The target is a polymerase nucleotidyl transferase domain-containing protein from Hyphomicrobiales.

Target sequence: MAEGRKYDYPPLLAPGAHYLSLPEVKSLVVDRFSAGYQSARLKLYQQLEEFIQLLLTNNILGDLAIDGSFLTEKPNPNDVDVLLTYDFDISTSLSQIQNDLIDQINTSYLFENVDSLAIVRYPRDHPLFGSAIDVATMSNHYGIENSEAWTKGYVVFRLWETKIGCRIRS

Starting binder: NPYLDFLQEIIDILEELMKEKGKNGPEYIELLKQIKETYEKIKDIIENGDEDDEDDKKELSRLKKEIYHLIQKLVDLIFRPN

Here is the predicted structure of the unmutated complex.
Amino acid sequence: MAEGRKYDYPPLLAPGAHYLSLPEVKSLVVDRFSAGYQSARLKLYQQLEEFIQLLLTNNILGDLAIDGSFLTEKPNPNDVDVLLTYDFDISTSLSQIQNDLIDQINTSYLFENVDSLAIVRYPRDHPLFGSAIDVATMSNHYGIENSEAWTKGYVVFRLWETKIGCRIRS
Amino acid sequence: NPYLDFLQEIIDILEELMKEKGKNGPEYIELLKQIKETYEKIKDIIENGDEDDEDDKKELSRLKKEIYHLIQKLVDLIFRPN
């Protein structure tokens, strides 16, 4: 047994996708931890919530996958890894403001502790379906990364569902 | 390196798409050039960098976001009607 060192922390979720509400995520990633760790984890959760609110306020519809050490027993994870996947049909109808937001998601840290990427999902009749460019291959190499999302559980928010527990700003 | 092979496959796909659809204007060429330049920076870090160096890790993460962004922009431009 390797005493004193831990390269990987146990995951919080069984393998596969988990469709949880934001309050359920908060319970999982903040409330379950000892009081000494809750402050740092709450900061990450609040940034995740604000990121989701930004998407909802701007009518960015898609699947938002959450992964990374935030969903493990790691006491002080550095960030929240998120991958937004949106359909090709949506991508062709975005307003300039929505396109600018997508560009910012891909090129900057809109929130200090949210590491984000937004990619397009292609339909079966598109030339790029199943190609290296298609979402499944790119997501394996960047955000919900490196096959380890398949051996650890991850969270998905379907952004068209109003019951994920997000407050929508008016 | 499988990640570099993956990126090279994407570049090859983009070049073939540009050829097949006759997309050879300066805006396409410039994006492809930026993708190739970013690929070379990524390759340099993977082949010559120190995997334990936090600055190299951070720069690699930034470059991975950048190349995916550029790839998506070029794809959008290639498939844009008009």
């Amino acid at each position: 047994m390797a005493e004193g060192r831990k390269y990987d922390y146990p995951p919080l979720l069984a393998p596969g996708a988990h469709y949880l509400s934001l309050p359920e995520v908060k319970s999982l990633v903040v409330d379950r931890f000892s009081a000494g760790y809750q402050s740092a984890r709450l900061k990450l959760y609040q940034q995740l919530e604000e990121f989701i609110q930004l998407l909802l306020t701007n009518n960015i519809l898609g699947d938002l996958a959450i992964d990374g050490s935030f969903l493990t027993e790691k006491p002080n994870p550095n960030d929240v890894d998120v991958l937004l996947t949106y359909d090709f049909d949506i991508s062709t109808s975005l307003s300039q403001i929505q396109n600018d937001l997508i560009d910012q998601i891909n090129t900057s840290y809109l929130f200090e502790n949210v590491d984000s990427l937004a990619i397009v999902r292609y339909p079966r009749d598109h030339p790029l379906f199943g190609s290296a460019i298609d979402v499944a291959t790119m997501s394996n190499h960047y955000g919900i990364e490196n096959s380890e999302a398949w051996t650890k559980g991850y969270v998905v928010f379907r952004l068209w569902e109003t019951k994920i527990g997000c407050r929508i700003r008016s | 390196n499988p990640y570099l092979d993956f990126l090279q496959e994407i570049i090859d796909i983009l070049e073939e798409l540009m050829k097949e659809k006759g997309k050879n204007g300066p805006e396409y060429i410039e994006l492809l050039k930026q993708i190739k330049e970013t690929y070379e920076k990524i390759k340099d870090i993977i082949e010559n960098g120190d995997e334990d160096d936090e600055d190299d890790k951070k720069e690699l993460s930034r470059l991975k976001k950048e190349i995916y962004h550029l790839i998506q922009k070029l794809v959008d431009l290639i498939f844009r009607p008009n």

Every structure and change in binding described here is predicted by computation, not measured.

What happens if we change the binder's Lys65 to Arg and Gln72 to Met, both on helix 3?

Result: Predicted binding is about the same, so the starting design remains the incumbent. Arg65 keeps lysine's salt bridge to target Asp115 and its hydrogen bond to the backbone of target Ser116, suggesting that either long, positive side chain can serve. Met72, like the glutamine before it, only grazes the target.

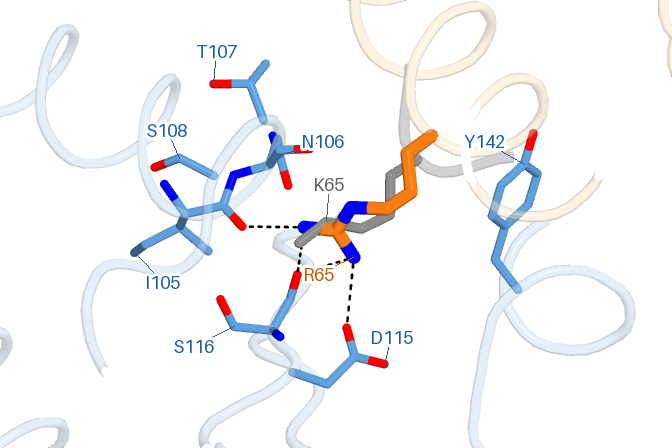
Lys65 to Arg, with the old side chain in gray, the new one in orange, and target residues including Asn106, Asp115 and Ser116 in blue. Each close-up shows one of several predicted models, with close polar atoms joined by dashes; the text counts only contacts that most of the models share.

How does the binder fare with Leu17 to Phe on helix 1, together with Gln72 to Glu?

Result: The calculation has no real preference, and the incumbent stays. Where leucine only brushes target Leu128, the larger Phe17 rests against both Pro127 and Leu128. Glu72 makes little contact, while binder Lys73 gains a salt bridge to target Asp103. These added contacts bring no evident benefit.

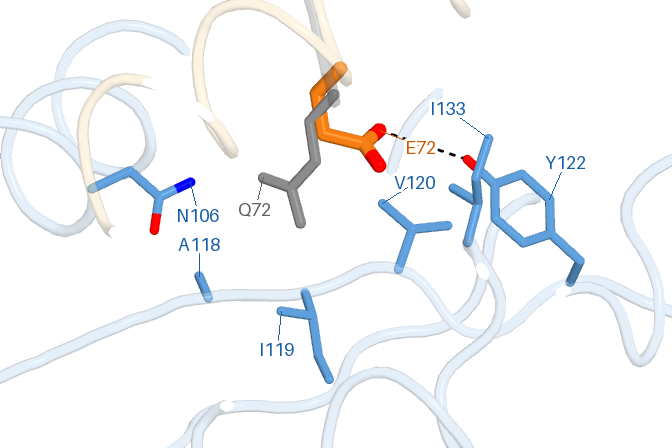
Gln72 to Glu, near target Val120 and Tyr122.

What about Ser61 to His and His69 to Asn, two turns apart on helix 3?

Result: This design is predicted to improve binding and becomes the incumbent, carrying both substitutions forward. Serine scarcely reaches target Asp115, whereas His61 lies against it and forms a hydrogen bond. At position 69, histidine's packing against target Asp103 and Thr107 gives way to hydrogen bonds with Asp103 and Asn106, with the Thr107 contact retained. An amide can both donate and accept hydrogen bonds, which plausibly suits this polar patch. Binder Gln72 also gains a hydrogen bond to target Tyr122. Neither substitution can be credited alone.

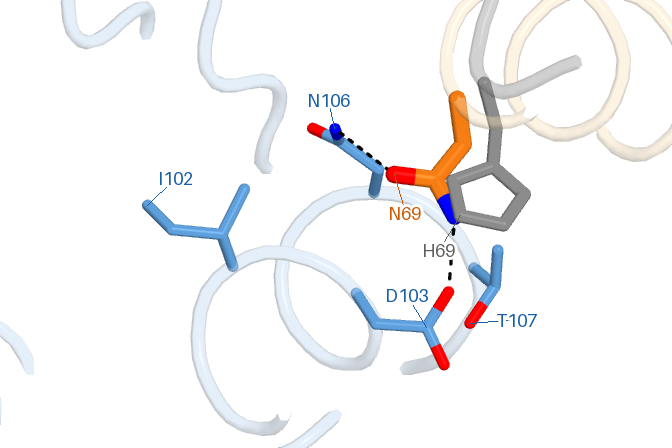
His69 to Asn, among target Asp103, Asn106 and Thr107.

Suppose we combine Phe6 to Lys on helix 1 with His61 to Lys and Lys65 to Arg?

Result: Predicted affinity hardly moves, and none of the three is kept. Lys61 and Arg65 both form salt bridges with target Asp115. Lys6 gives up the phenyl ring's contacts with target Thr137, Met138 and His141, but keeps Ala132 and reaches Tyr142. Added charge pairing may offset lost packing.

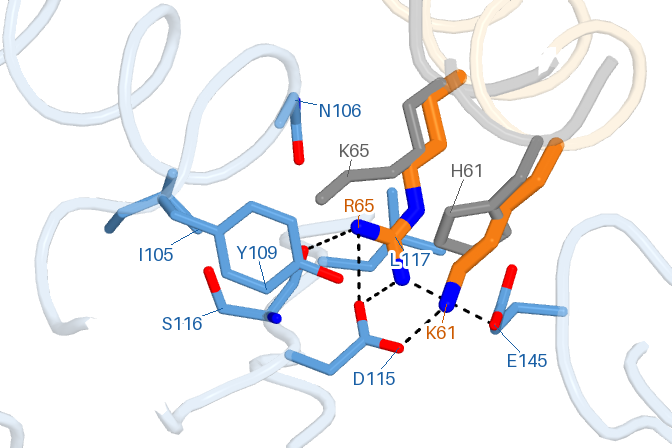
Lys65 to Arg and His61 to Lys, with target Asp115, Ser116 and Leu117.

What follows from Tyr3 to Phe, at the start of helix 1, paired with Asn69 to His?

Result: The design comes out behind in the prediction. Lacking the hydroxyl, Phe3 loses tyrosine's hydrogen bond to target Tyr142, and the packing there goes too. His69 still sits against target Asp103 and Asn106 but makes neither of asparagine's hydrogen bonds. Both substitutions remove polar interactions, so either could be responsible.

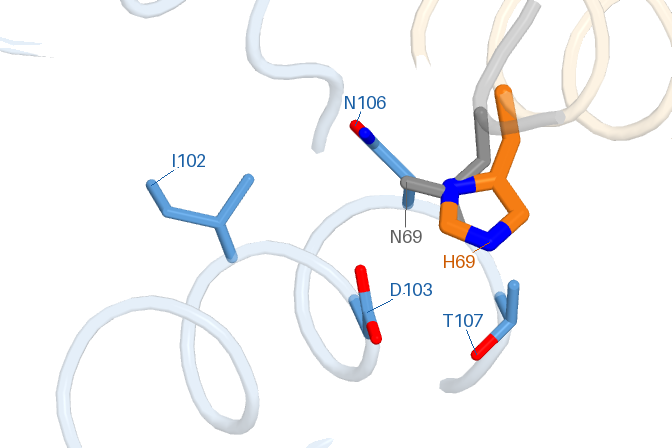
Asn69 to His, beside target Asp103, Asn106 and Thr107.

Where do Phe6 to Met, Glu66 to Ala and Tyr68 to Asn take us?

Result: This is a predicted loss. On helix 3, Tyr68 contacts target Ile119, Met138 and Tyr142 and hydrogen-bonds to the backbone of Val120. The smaller Asn68 keeps only Met138 of these, turning to target Leu117 and the backbone of Ala118. Hydrogen bonds from other binder residues to target Tyr122 and Tyr142 also disappear. Since Met6 preserves most of phenylalanine's contacts and Glu66 has little contact to lose, removing the tyrosine ring is the likeliest cause.

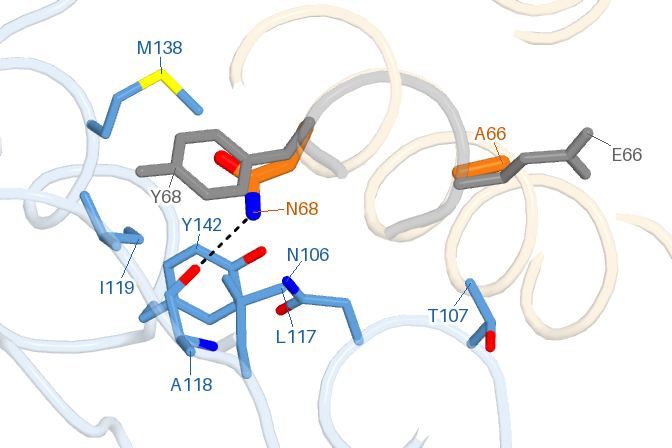
Tyr68 to Asn and Glu66 to Ala, with target Asn106, Ala118, Ile119 and Met138.

How does the interface respond to Tyr3 to Val and Val75 to Leu?

Result: Predicted affinity falls. Val3 loses tyrosine's hold on target Tyr142 and only skims His141. Farther along helix 3, Val75 nestles among target Tyr122, Leu128 and Ile133; leucine, though larger, engages just the latter two. Binder Gln72 also loses its hydrogen bond to target Tyr122. Shape may matter more than bulk here, although position 3 could account for the loss.

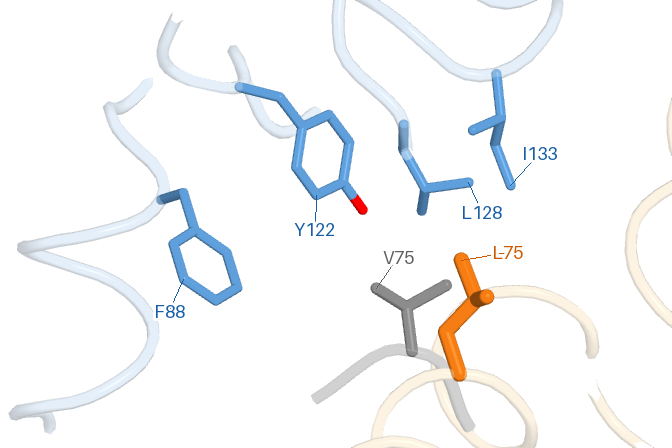
Val75 to Leu, near target Tyr122, Leu128 and Ile133.

What would you expect from Leu17 to Met, Lys64 to Trp and Phe79 to Trp?

Result: The design is strongly disfavored by the calculation. Lys64 lies against target Tyr142 and hydrogen-bonds to it through the binder backbone, but Trp64 finds no lasting partner. Trp79 retains target Phe88, His126 and Pro127 while losing Leu128, and Met17 picks up target Pro127. The whole binder shifts on the target, perhaps because helix 3 cannot fit two bulky indole rings in its former position.

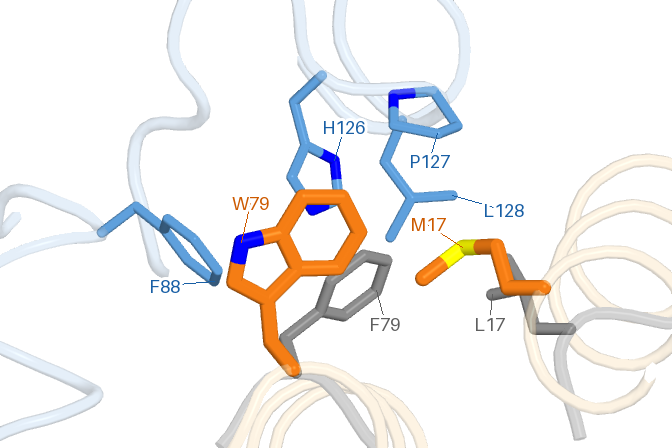
Phe79 to Trp and Leu17 to Met, with target Phe88, His126, Pro127 and Leu128.

And if we make Tyr3 to Arg, His61 to Phe and Lys73 to Arg?

Result: There is a large predicted loss. Phe61 has no side-chain donor to replace histidine's hydrogen bond to target Asp115, and hardly meets that residue. Arg3 loses tyrosine's packing with target His141 and Tyr142, along with its hydrogen bond. Arg73 preserves the salt bridge to target Asp103, so suspicion falls on the other two substitutions.

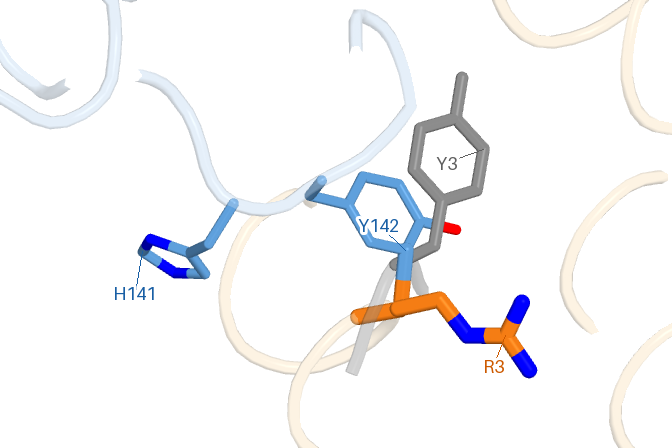
Tyr3 to Arg, beside target His141 and Tyr142.

What do Ile13 to Pro, within helix 1, and Lys73 to His do?

Result: The design comes out about level in the prediction and is not adopted. His73 replaces the salt bridge to target Asp103 with a hydrogen bond, which may be enough. Ile13 touches the target only lightly, and Pro13 makes no consistent contact. Proline usually destabilizes a helix, so this outcome is no assurance that it is harmless to folding.

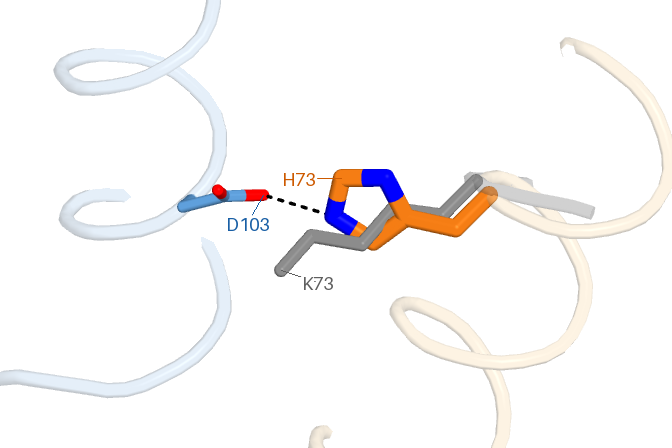
Lys73 to His, next to target Asp103.

How do Tyr3 to Leu and Asn69 to Gln compare with the incumbent?

Result: The pair is predicted to impair binding. Gln69, longer by one methylene, keeps the hydrogen bonds to target Asp103 and Asn106, though binder Lys65 slips off target Leu117. Leu3 loses target Tyr142 and scarcely reaches His141. The contacts point more toward position 3, without clearing glutamine.

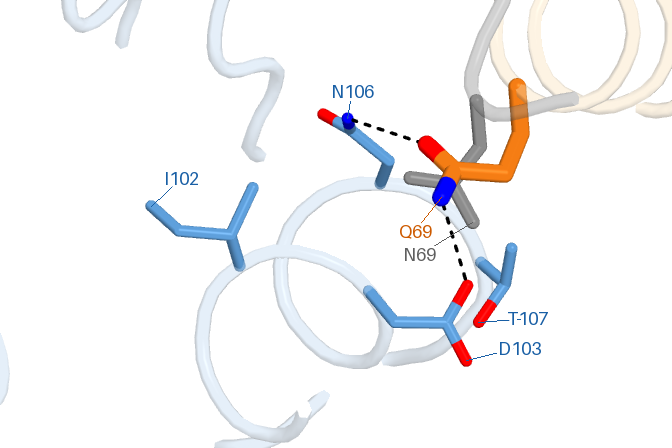
Asn69 to Gln, among target Asp103, Asn106 and Thr107.

What comes of Phe6 to Gln with Lys65 to Leu?

Result: Predicted affinity falls sharply. Leu65 still touches target Leu117, but loses the salt bridge to Asp115, the hydrogen bond to the Ser116 backbone and the packing against Asn106. A hydrocarbon side chain cannot stand in for lysine's charged tip, which probably explains much of the drop. Gln6 may contribute, as it trades most of the ring's packing for a hydrogen bond to target Thr137.

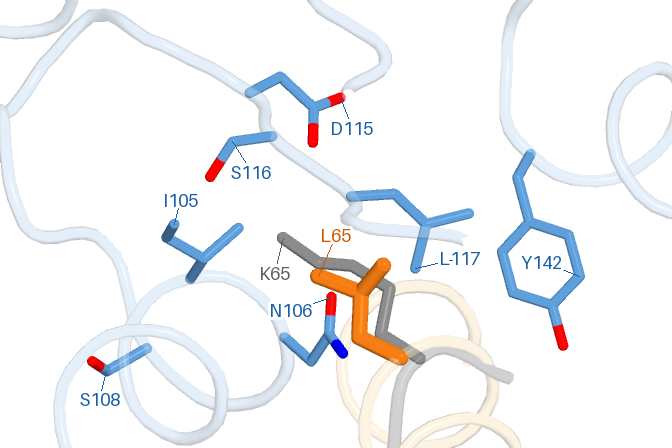
Lys65 to Leu, with target Asn106, Asp115, Ser116 and Leu117.

Suppose the substitutions are Glu16 to Lys, Glu66 to Ile and Asp76 to Leu?

Result: This design comes out ahead in the prediction, and all three pass into the new incumbent. On helix 3, Asp76 only brushes target Phe88 and Ser91, whereas Leu76 settles against Ser91 and Thr92. Leucine can cover this surface without the cost of stripping water from a charge, making it the most plausible contributor. Lys16 stays out of contact and Ile66 remains marginal, although all three substitutions remove a negative charge and their effects cannot be separated. Elsewhere, binder Ile13 gains contact with target Ile133, and binder Tyr3 lets go of target Tyr142.

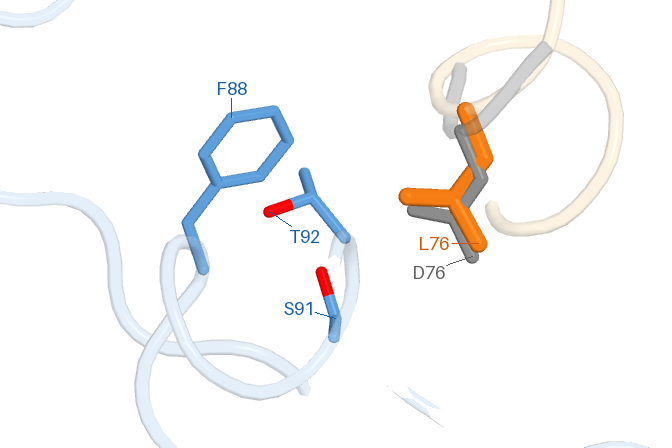
Asp76 to Leu, near target Phe88, Ser91 and Thr92.

What is the effect of Phe6 to Tyr and Tyr68 to Arg?

Result: Predicted binding is essentially unchanged, and the incumbent stands. Phe6 now rests only on target Ala132; tyrosine adds a hydrogen bond to that residue's backbone and reaches target His141 and Tyr142. Arg68 loses the hydrogen bond to the backbone of target Val120 but keeps Ile119 and adds Leu117 and Val135. Its long side chain may replace the ring's packing in a way the short asparagine cannot.

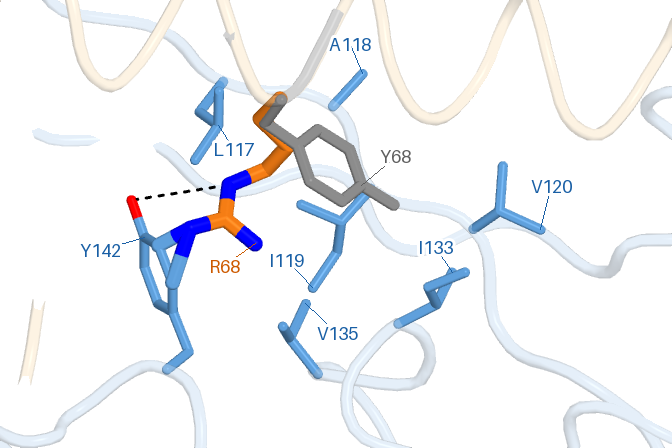
Tyr68 to Arg, with target Leu117, Ile119, Val120 and Val135.

How does a design with Ile10 to Val, Lys65 to Met and Leu76 to Tyr fare?

Result: It comes out far behind in the prediction. Met65, like leucine there, retains target Leu117 but loses the polar links to Asp115 and Ser116. Binder His61 also parts from target Asp115. Tyr76 gives up leucine's packing against target Ser91 and Thr92, while Val10 on helix 1 keeps isoleucine's partners, target Ala132 and Ile133. A second large loss with an uncharged residue at 65 strengthens the case for its charge, though Tyr76 may share the blame.

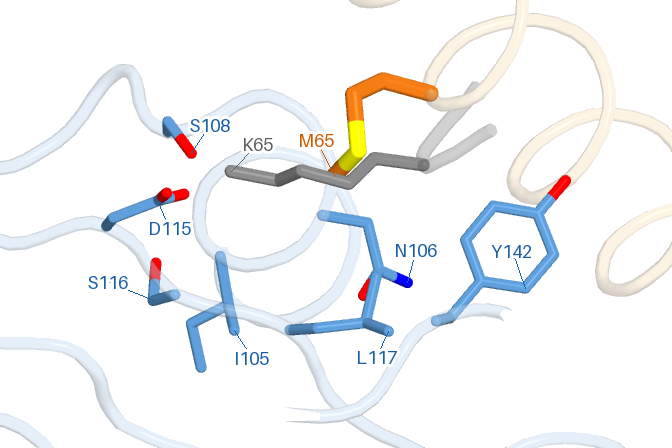
Lys65 to Met, beside target Asp115, Ser116 and Leu117.

What about Glu9 to Leu on helix 1, along with Lys64 to Arg?

Result: The calculation shows neither gain nor loss, so neither is retained. Leu9 leans on target Ala132 just as glutamate does. Arg64 leaves target Tyr142 for a glancing contact with Glu145, suggesting that lysine's packing there is dispensable in this design.

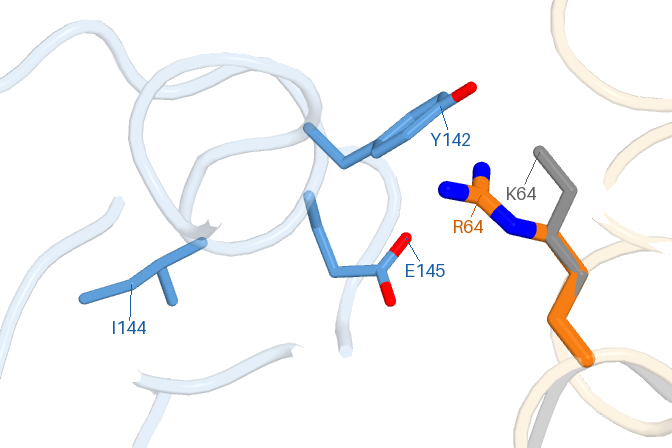
Lys64 to Arg, near target Tyr142 and Glu145.

What happens with Leu17 to Val and Asn69 to Ser?

Result: The pair is disfavored by the calculation. In the incumbent, Leu17 rests against target Leu128, a contact the shorter valine loses. Ser69 keeps a hydrogen bond to target Asp103 but no longer engages Asn106 or Thr107. Either side chain may simply be too short.

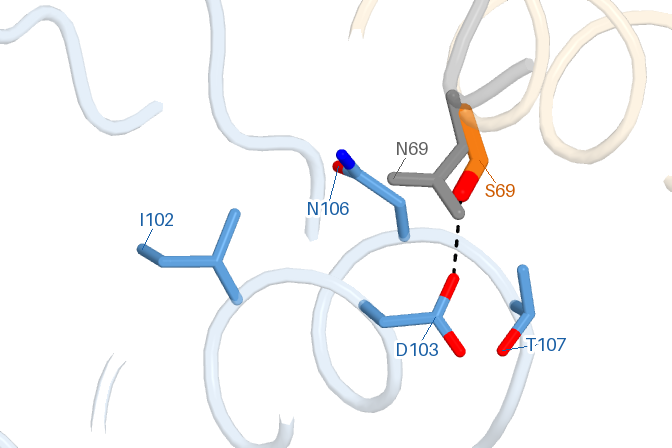
Asn69 to Ser, with target Asp103, Asn106 and Thr107.

The best design overall therefore carries Glu16 to Lys, Ser61 to His, Glu66 to Ile, His69 to Asn and Asp76 to Leu. It is predicted to bind far better than the starting design, and its interface is modelled with confidence.

Final binder: NPYLDFLQEIIDILEKLMKEKGKNGPEYIELLKQIKETYEKIKDIIENGDEDDEDDKKELHRLKKIIYNLIQKLVLLIFRPN

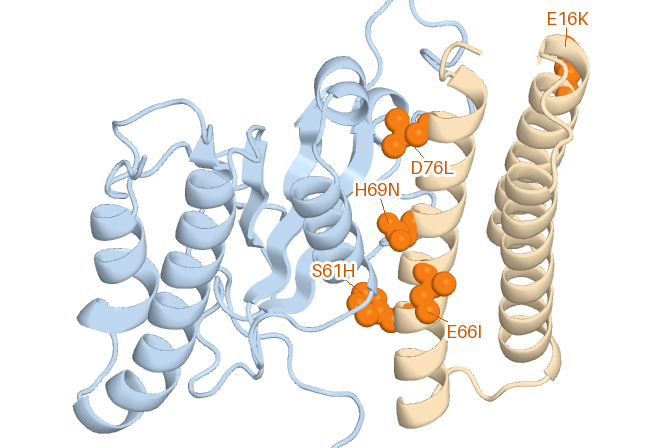
The whole final complex, with the target in pale blue, the binder in pale orange and the side chains that differ from the start as orange spheres.

So what does this target want from a binder? The predictions favor a polar stretch on helix 3. Position 65 should be positive, lysine or arginine, to meet target Asp115 and the Ser116 backbone, supported by a hydrogen-bond donor such as histidine at 61. Asparagine is the preferred residue at 69, bridging target Asp103 and Asn106, and position 73 supplies another polar partner for Asp103.

Around that stretch, the predictions favor well-fitted packing. Binder position 68 suits a large side chain, tyrosine or arginine, against target Ile119. Binder Val75 and Phe79 cover the surface around target Leu128, and binder Leu76 meets target Ser91 and Thr92. From helix 1, Phe6, Ile10, Ile13, Leu14 and Leu17 present a hydrophobic face to target Leu128, Ala132 and Ile133.

The designs the calculation disfavors have an uncharged residue at 65, phenylalanine at 61, asparagine at 68, a replacement for Asn69, or tryptophans at 64 and 79. Every design that replaces binder Tyr3 also falls behind, although that residue makes no firm contact in the final complex. Because the substitutions always come in groups, the recurring patterns deserve the most weight, above all the positive charge at 65.